Minibinder variants against the DjlA N-terminal domain-containing protein

The surface covered by the binder was a largely helical, hydrophobic face of a co-chaperone DjlA N-terminal domain-containing protein from Pseudomonadota. It took in the target's first helix, the loop after it and parts of several later helices, with charged side chains among the nonpolar ones. All structures and binding effects described here were computed, not measured.

Target sequence: MLDRLRHFITEVVTLEAPGHRSFDETGCKLAATALFVHVISLDGKPSGVEIRKLHDLIESRFGLDPGTADKLIESAALVEGEAVDLYRFTSVLMRSLNDEDRLRIVEMMWELVYADGRVSEFEENVVWRAADLLAISSRDRIELKHRVAGKRTAVDPAT

Starting binder, 68 residues: RKMMQMRLAKKYAKELLEQVEEGSDDYKETQKLIEIFYNKLKRYDVIQMFVAVFSFYEEVDSVKKENQ

Here is the predicted structure of the unmutated complex.
């Protein structure tokens, strides 16, 4: 027990390169989840459908158990509430994610926005702004949106 | 606000100390390490602080699972 804690504290204090990879991954998950909380919170309190979709995506796409996913979402909601802007979140992701992973983040944002079947102009604007800051091409942005919106023609996403 | 993240860090530290026999040398050492952690957190920016606090949660959760 204490050896793990000493190792963790040493990494936090010294910022040594080998020990900071877990911080980079955690930082990306937190930043991405904060973007997700931001986009579903634009019109006030998120709907139950949006909240369920957020939990499902975090669990499945980040490979987290429900308890850990709950804590990540709680932490991200606090970060989002601290009035940190989109640029801060996307800057973390730009430093650490390749092009393919950044596309997946924007795809997840569209999946959340379309979760209750309606997209507000504010939600659409925020997703476009995030995609721009993540250096996603206009072609890819259009393809991602159409792919996710095309899933809306399906009657039931899964039972 | 960093104060909300400091509150979370203190909550997780309490949970960690519950895993250690009060009054033991291990308990005293754990308290020292937690104090070092708090001092570093205060110097972090908002994102760094949230990342460190969540990583601390993950370490505490691992300890709790090992002690079951």

The binder's second helix lay along target Leu2, Leu5, Ile9 and Val12. Its third helix reached target Phe8, Phe23 and Thr26, as well as residues from Lys71 to Phe89. Each trial was made on, and compared with, the best design so far, called the template.

Trial 1 put phenylalanine in place of Ile47 and leucine in place of Ala52, both in the binder's third helix, for a large predicted gain. Phe47 kept the isoleucine's contacts with target Arg88 and Phe89 and added Gly27, Leu30, Ala31 and Val92. Ala52 had only grazed target Phe8, whereas leucine reached Val12, Leu15 and Phe23. Both larger side chains probably filled hydrophobic space, though their contributions could not be separated. This variant became the template.

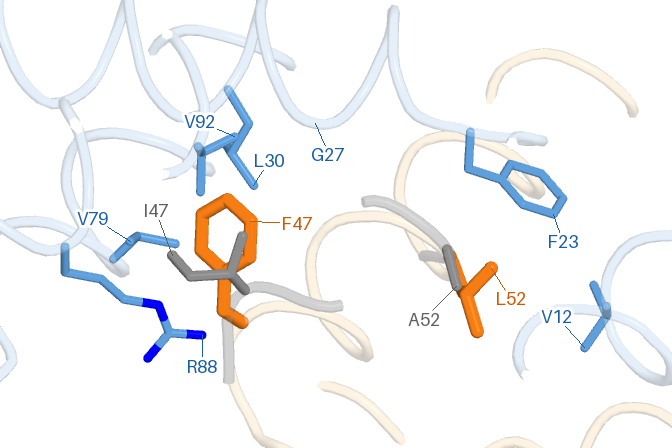
Phenylalanine in place of Ile47 and leucine in place of Ala52, with old side chains gray, new ones orange, and target residues including Val12, Phe23, Leu30 and Val92 blue. The close-ups each come from a single predicted structure, whose polar contacts are dashed; the discussion ignores those that don't recur across predictions.

Trial 2, with asparagine in place of Phe54, was predicted to bind far worse. The third-helix ring had rested against target Thr26, Thr68, Lys71 and Leu72. The variant could not be placed reliably on the target, suggesting that a small polar amide was a poor substitute for that nonpolar packing.

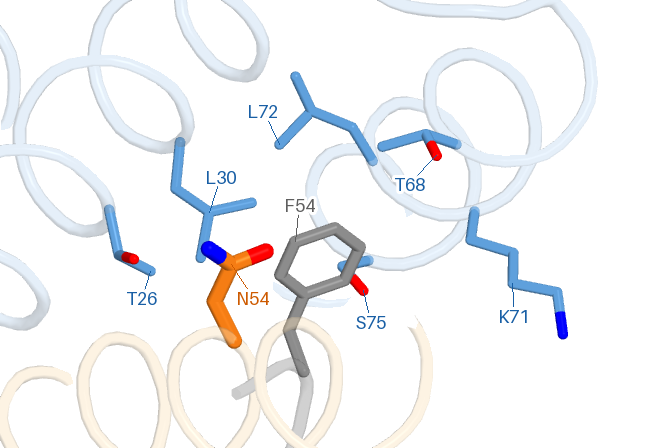
Asparagine in place of Phe54, near target Thr26, Thr68, Lys71 and Leu72.

In trial 3, proline in place of Phe47 was computed to be strongly unfavorable. No dependable model of the complex emerged. Proline removed the ring that had spanned target Leu30, Phe89 and Val92, and may also have constrained the backbone at the start of the binder's third helix.

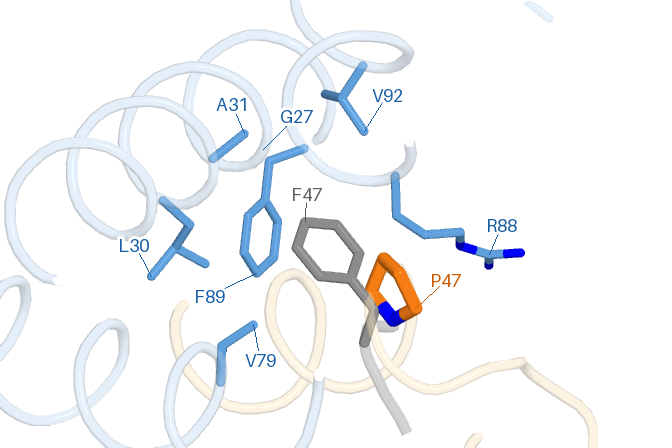
Proline in place of Phe47, near target Leu30, Ala31, Phe89 and Val92.

Trial 4 put tryptophan in place of Ser55, making the design much less likely to bind, by the model. The serine, midway along the third helix, had sat against target Phe8 and Phe23. Tryptophan touched these plus Glu11 and Ser22, but contacts elsewhere with target Leu15, Glu16 and Ser75 disappeared. Its bulk may have wedged the surfaces apart.

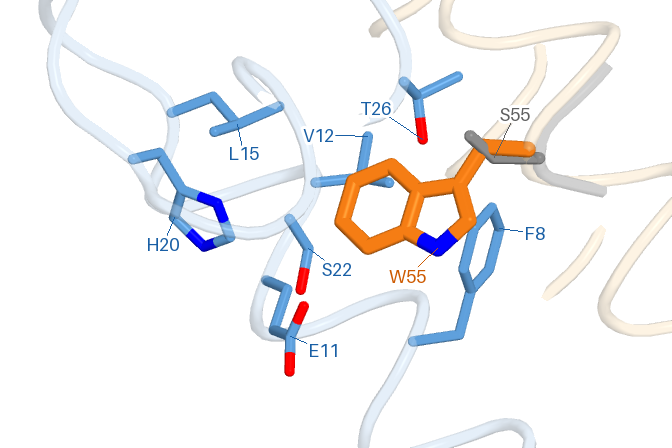
Tryptophan in place of Ser55, with target Phe8, Glu11 and Ser22.

Trial 5 tested arginine in place of Tyr57 and gave a predicted loss. The third-helix tyrosine had leaned on target Thr68 and Lys71. Arginine formed a salt bridge with target Glu74 but brought its positive charge close to Lys71. Repulsion and lost ring packing plausibly outweighed the new bridges, including those from binder Glu58 and Asp61 to that lysine.

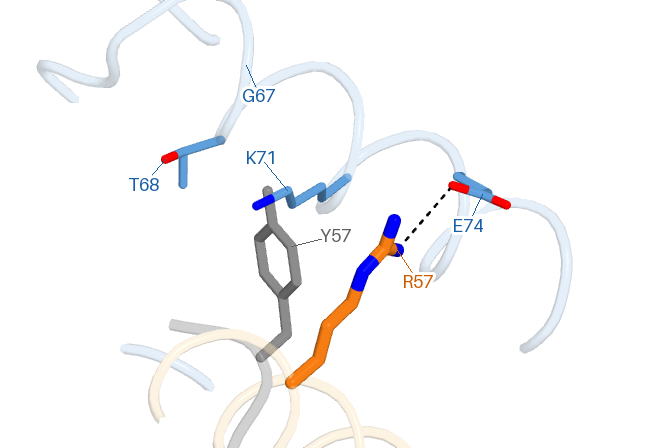
Arginine in place of Tyr57, beside target Thr68, Lys71 and Glu74.

Trial 6 combined alanine in place of Tyr57 with tyrosine in place of Lys65, and the predicted loss was large. Neither new third-helix residue held a contact with the target. The Tyr57 packing on target Thr68 and Lys71 was gone, as was the salt bridge from binder Lys65 to target Asp65. Either loss, or both, could have been responsible.

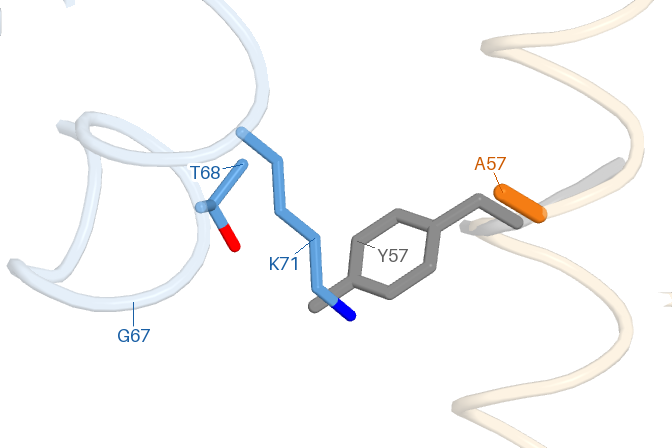
Alanine in place of Tyr57, beside target Gly67, Thr68 and Lys71.

In trial 7, tyrosine in place of Ser55 and leucine in place of Glu58 were together computed to be very unfavorable. Tyr55 added target Thr26 to the serine's contacts, while Leu58, like the glutamate, hardly reached the target. Contacts with target Glu16 and Gly27 and a salt bridge to Glu82 were lost. Crowding at position 55 would agree with trial 4, although this pair did not isolate it.

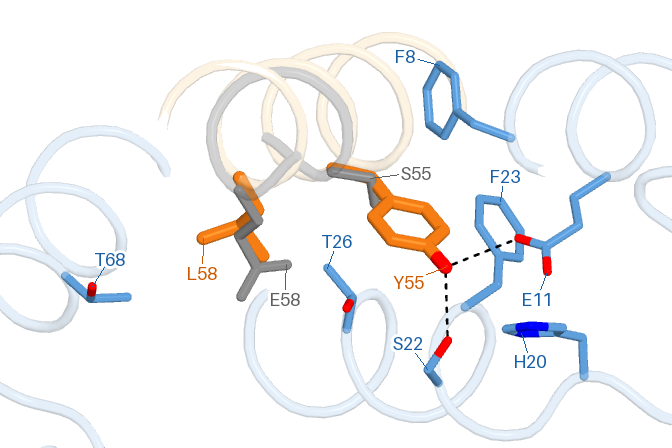
Tyrosine in place of Ser55 and leucine in place of Glu58, with target Phe8, Phe23, Thr26 and Thr68.

With serine in place of Arg1, the trial 8 design was predicted to bind better. At the binder's N-terminus, arginine had lain against target Glu82 and formed a salt bridge with it, whereas serine made a backbone hydrogen bond to the same residue. The contacts did not explain why this exchange helped. Ser1 was carried into the template.

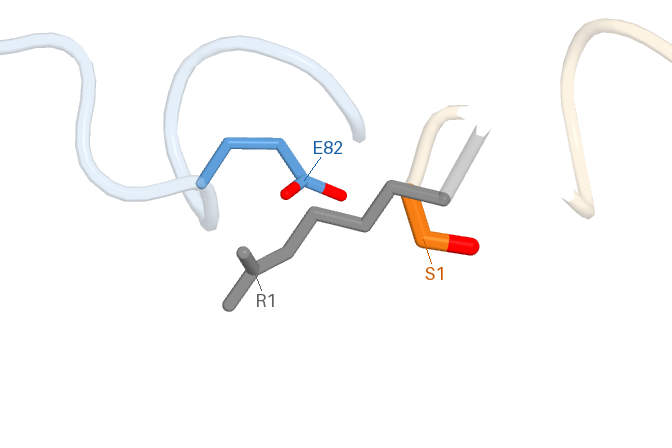
Serine in place of Arg1, next to target Glu82.

Trial 9 put leucine in place of Gln5 in the binder's first helix, at a large predicted loss. Glutamine had only brushed target Leu78, and leucine made no lasting contact. So small a change at the interface left the result unexplained.

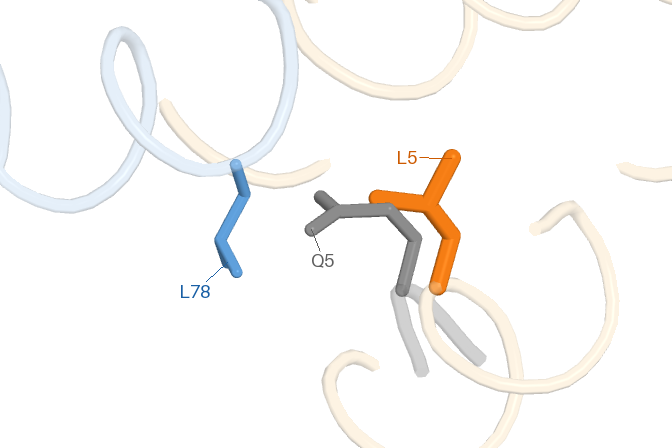
Leucine in place of Gln5, near target Leu78.

In trial 10, phenylalanine in place of Glu59 was computed to be favorable. The third-helix glutamate had formed a salt bridge with target Arg4 and touched Phe8. The ring gave up that bridge but lay against target Arg4, Leu5 and Phe8, and binder Leu16 gained a contact with target Met1. The nonpolar face of the target's first helix apparently suited a ring better than a charge. Phe59 joined the template.

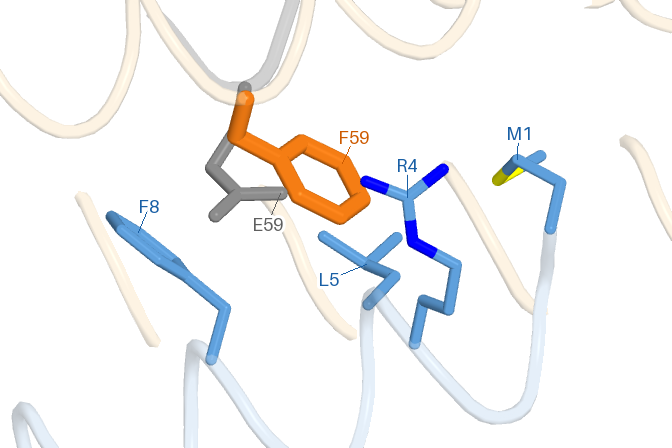
Phenylalanine in place of Glu59, with target Met1, Arg4, Leu5 and Phe8.

Trial 11 paired tryptophan in place of Lys40 with valine in place of Tyr44, leaving predicted binding about the same. In the second helix, tryptophan covered target Val12 and Val13 as lysine had. In the following loop, valine lost the tyrosine's hydrogen bond to the target Val12 backbone and its contacts with Leu15 and Glu16. Either these mattered little or the mutations offset each other.

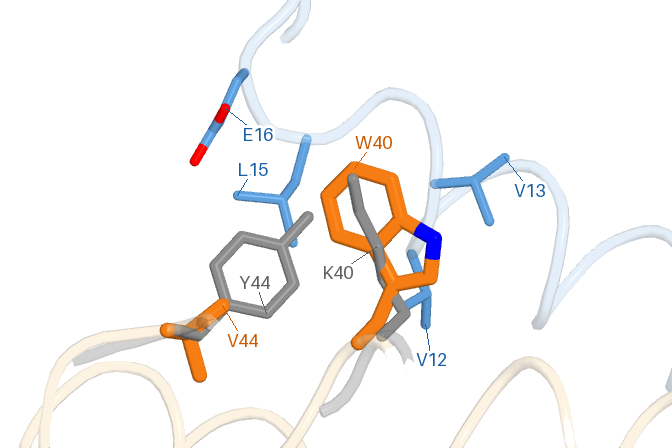
Tryptophan in place of Lys40 and valine in place of Tyr44, with target Val12, Val13, Leu15 and Glu16.

Trial 12, serine in place of Tyr44 alone, was computed to be roughly neutral. The tyrosine's hydrogen bond and packing again vanished, while binder Lys40 traded target Val13 for Leu15. The loop tyrosine therefore seemed to contribute less than its contacts implied.

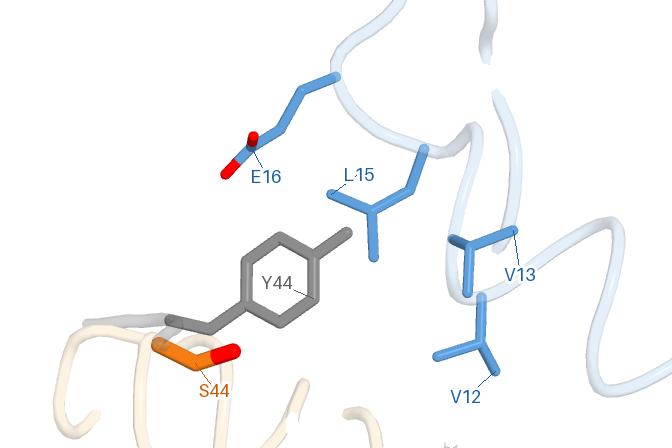
Serine in place of Tyr44, near target Val12, Leu15 and Glu16.

Trial 13 introduced lysine in place of Gln31 and alanine in place of Phe50, with little predicted change. Position 31, in the second helix, had no stable target contact either way. Phe50, in the third, had covered target Ser75, Leu78, Val79 and Glu82, a patch that alanine scarcely reached. New contacts from binder Phe54 and Tyr57 to target Thr68 may have compensated.

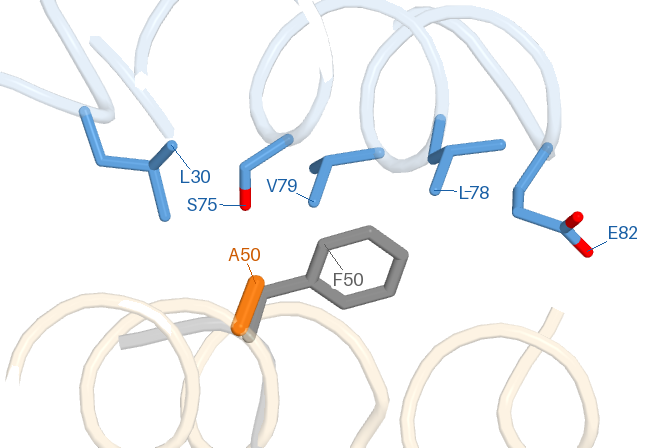
Alanine in place of Phe50, with target Ser75, Leu78, Val79 and Glu82.

Trial 14 carried threonine in place of Tyr44 and glutamate in place of Ser62, and was about as likely to bind as the template, by the model. Threonine kept none of the tyrosine's contacts. Late in the third helix, Glu62 only skimmed target Arg4, to which serine had hydrogen-bonded, so the opposite charges yielded no salt bridge.

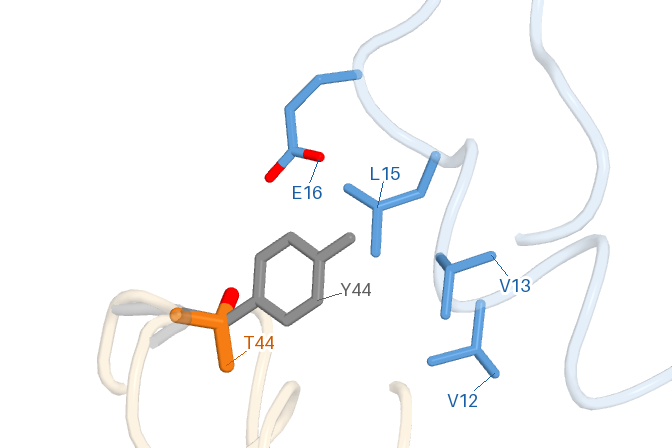
Threonine in place of Tyr44, near target Val12, Leu15 and Glu16.

In trial 15, the design with phenylalanine in place of Leu52 was predicted to bind worse. In the template, leucine touched target Val12 and Phe23, and the ring kept both and added Leu15. The extra contact brought no benefit, perhaps because a flat, rigid ring fitted this space less well than a branched chain.

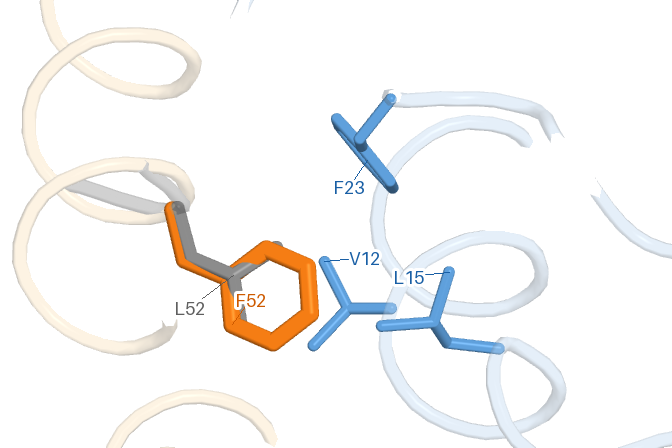
Phenylalanine in place of Leu52, among target Val12, Leu15 and Phe23.

Trial 16 tested tyrosine in place of Ser55 by itself and gave a large predicted loss. Tyrosine retained target Phe8 and Phe23, reached Thr26 and hydrogen-bonded to the Ser22 backbone. However, binder Met4, Tyr44 and Gln48 lost their packing on target Leu78, Glu16 and Leu15, respectively. As with tryptophan, a large ring here appeared to disturb how the binder sat.

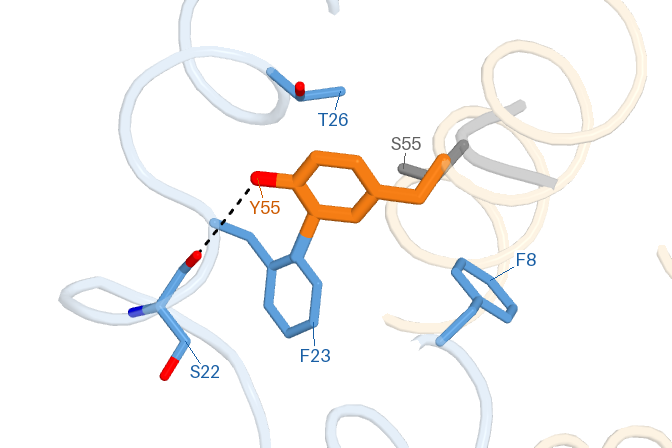
Tyrosine in place of Ser55, with target Phe8, Ser22, Phe23 and Thr26.

Trial 17 put tryptophan in place of Leu33 and lysine in place of Val51, a pair computed to be highly unfavorable. Leu33, in the second helix, had met target Leu5, Arg6 and Ile9, and Val51, in the third, had met target Thr26 and Gly27. The variant's placement was too uncertain to read contacts from. Crowding by tryptophan and burial of the lysine's charge were both possible causes.

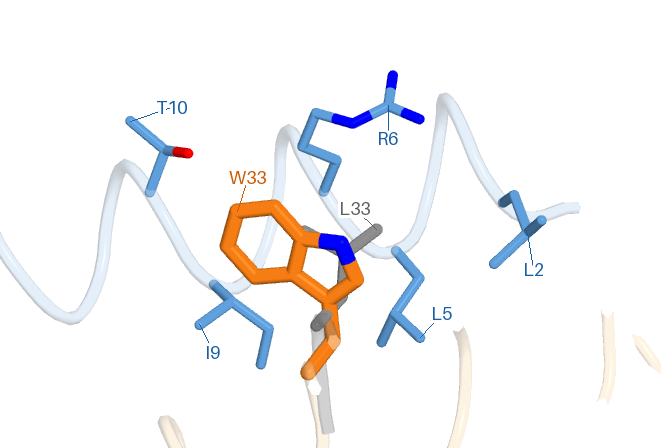
Tryptophan in place of Leu33, near target Leu5, Arg6 and Ile9.

In trial 18, glutamate in place of Asp61 made no appreciable difference to predicted binding. The mutation kept the negative charge at this third-helix position, and neither side chain engaged the target consistently. The template stayed as it was.

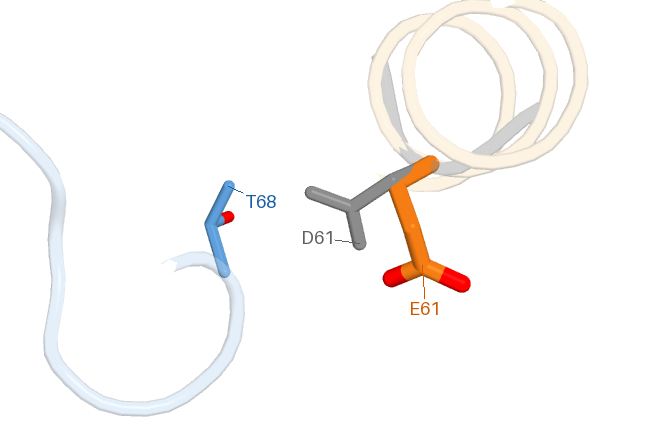
Glutamate in place of Asp61, near target Thr68.

The best design overall came from trial 10 and carried serine in place of Arg1, phenylalanine in place of Ile47, leucine in place of Ala52 and phenylalanine in place of Glu59. It was predicted to bind far better than the start, and its interface was modelled with confidence.

Final sequence: SKMMQMRLAKKYAKELLEQVEEGSDDYKETQKLIEIFYNKLKRYDVFQMFVLVFSFYEFVDSVKKENQ

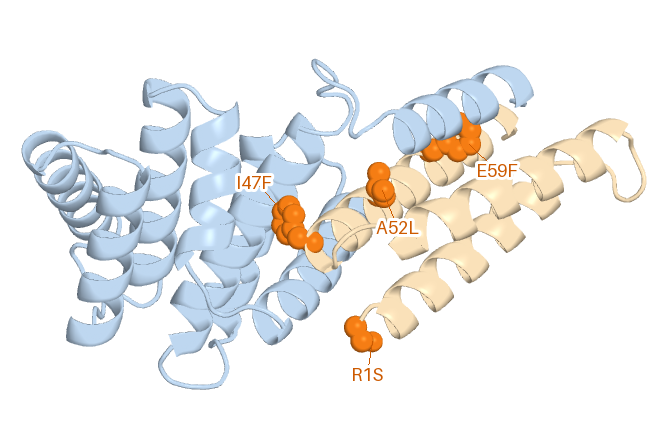
The whole final complex, with the target pale blue, the binder pale orange and side chains that differ from the start as orange spheres.

The predictions favored a binder whose third helix offered this target well-fitted hydrophobic side chains. These were phenylalanine at 47 against target Leu30, Phe89 and Val92, leucine at 52 against target Val12 and Phe23, Phe54 and Tyr57 around target Lys71, and phenylalanine at 59 against target Leu5 and Phe8. Serine was preferred to large rings at binder position 55 and to arginine at position 1. Binder Leu33 and Val51, changed only together, looked worth keeping. Positions 31, 40, 44, 50, 61 and 62 tolerated the mutations tried, several of them only as pairs.

By the model, the changes to avoid in the binder were proline at 47, asparagine at 54, an aromatic ring at 52 or 55, arginine at 57 beside target Lys71, removal of Tyr57 and Lys65 together, and, for unclear reasons, leucine at 5. Overall, the predictions favored nonpolar side chains sized to the available space over added bulk or additional salt bridges.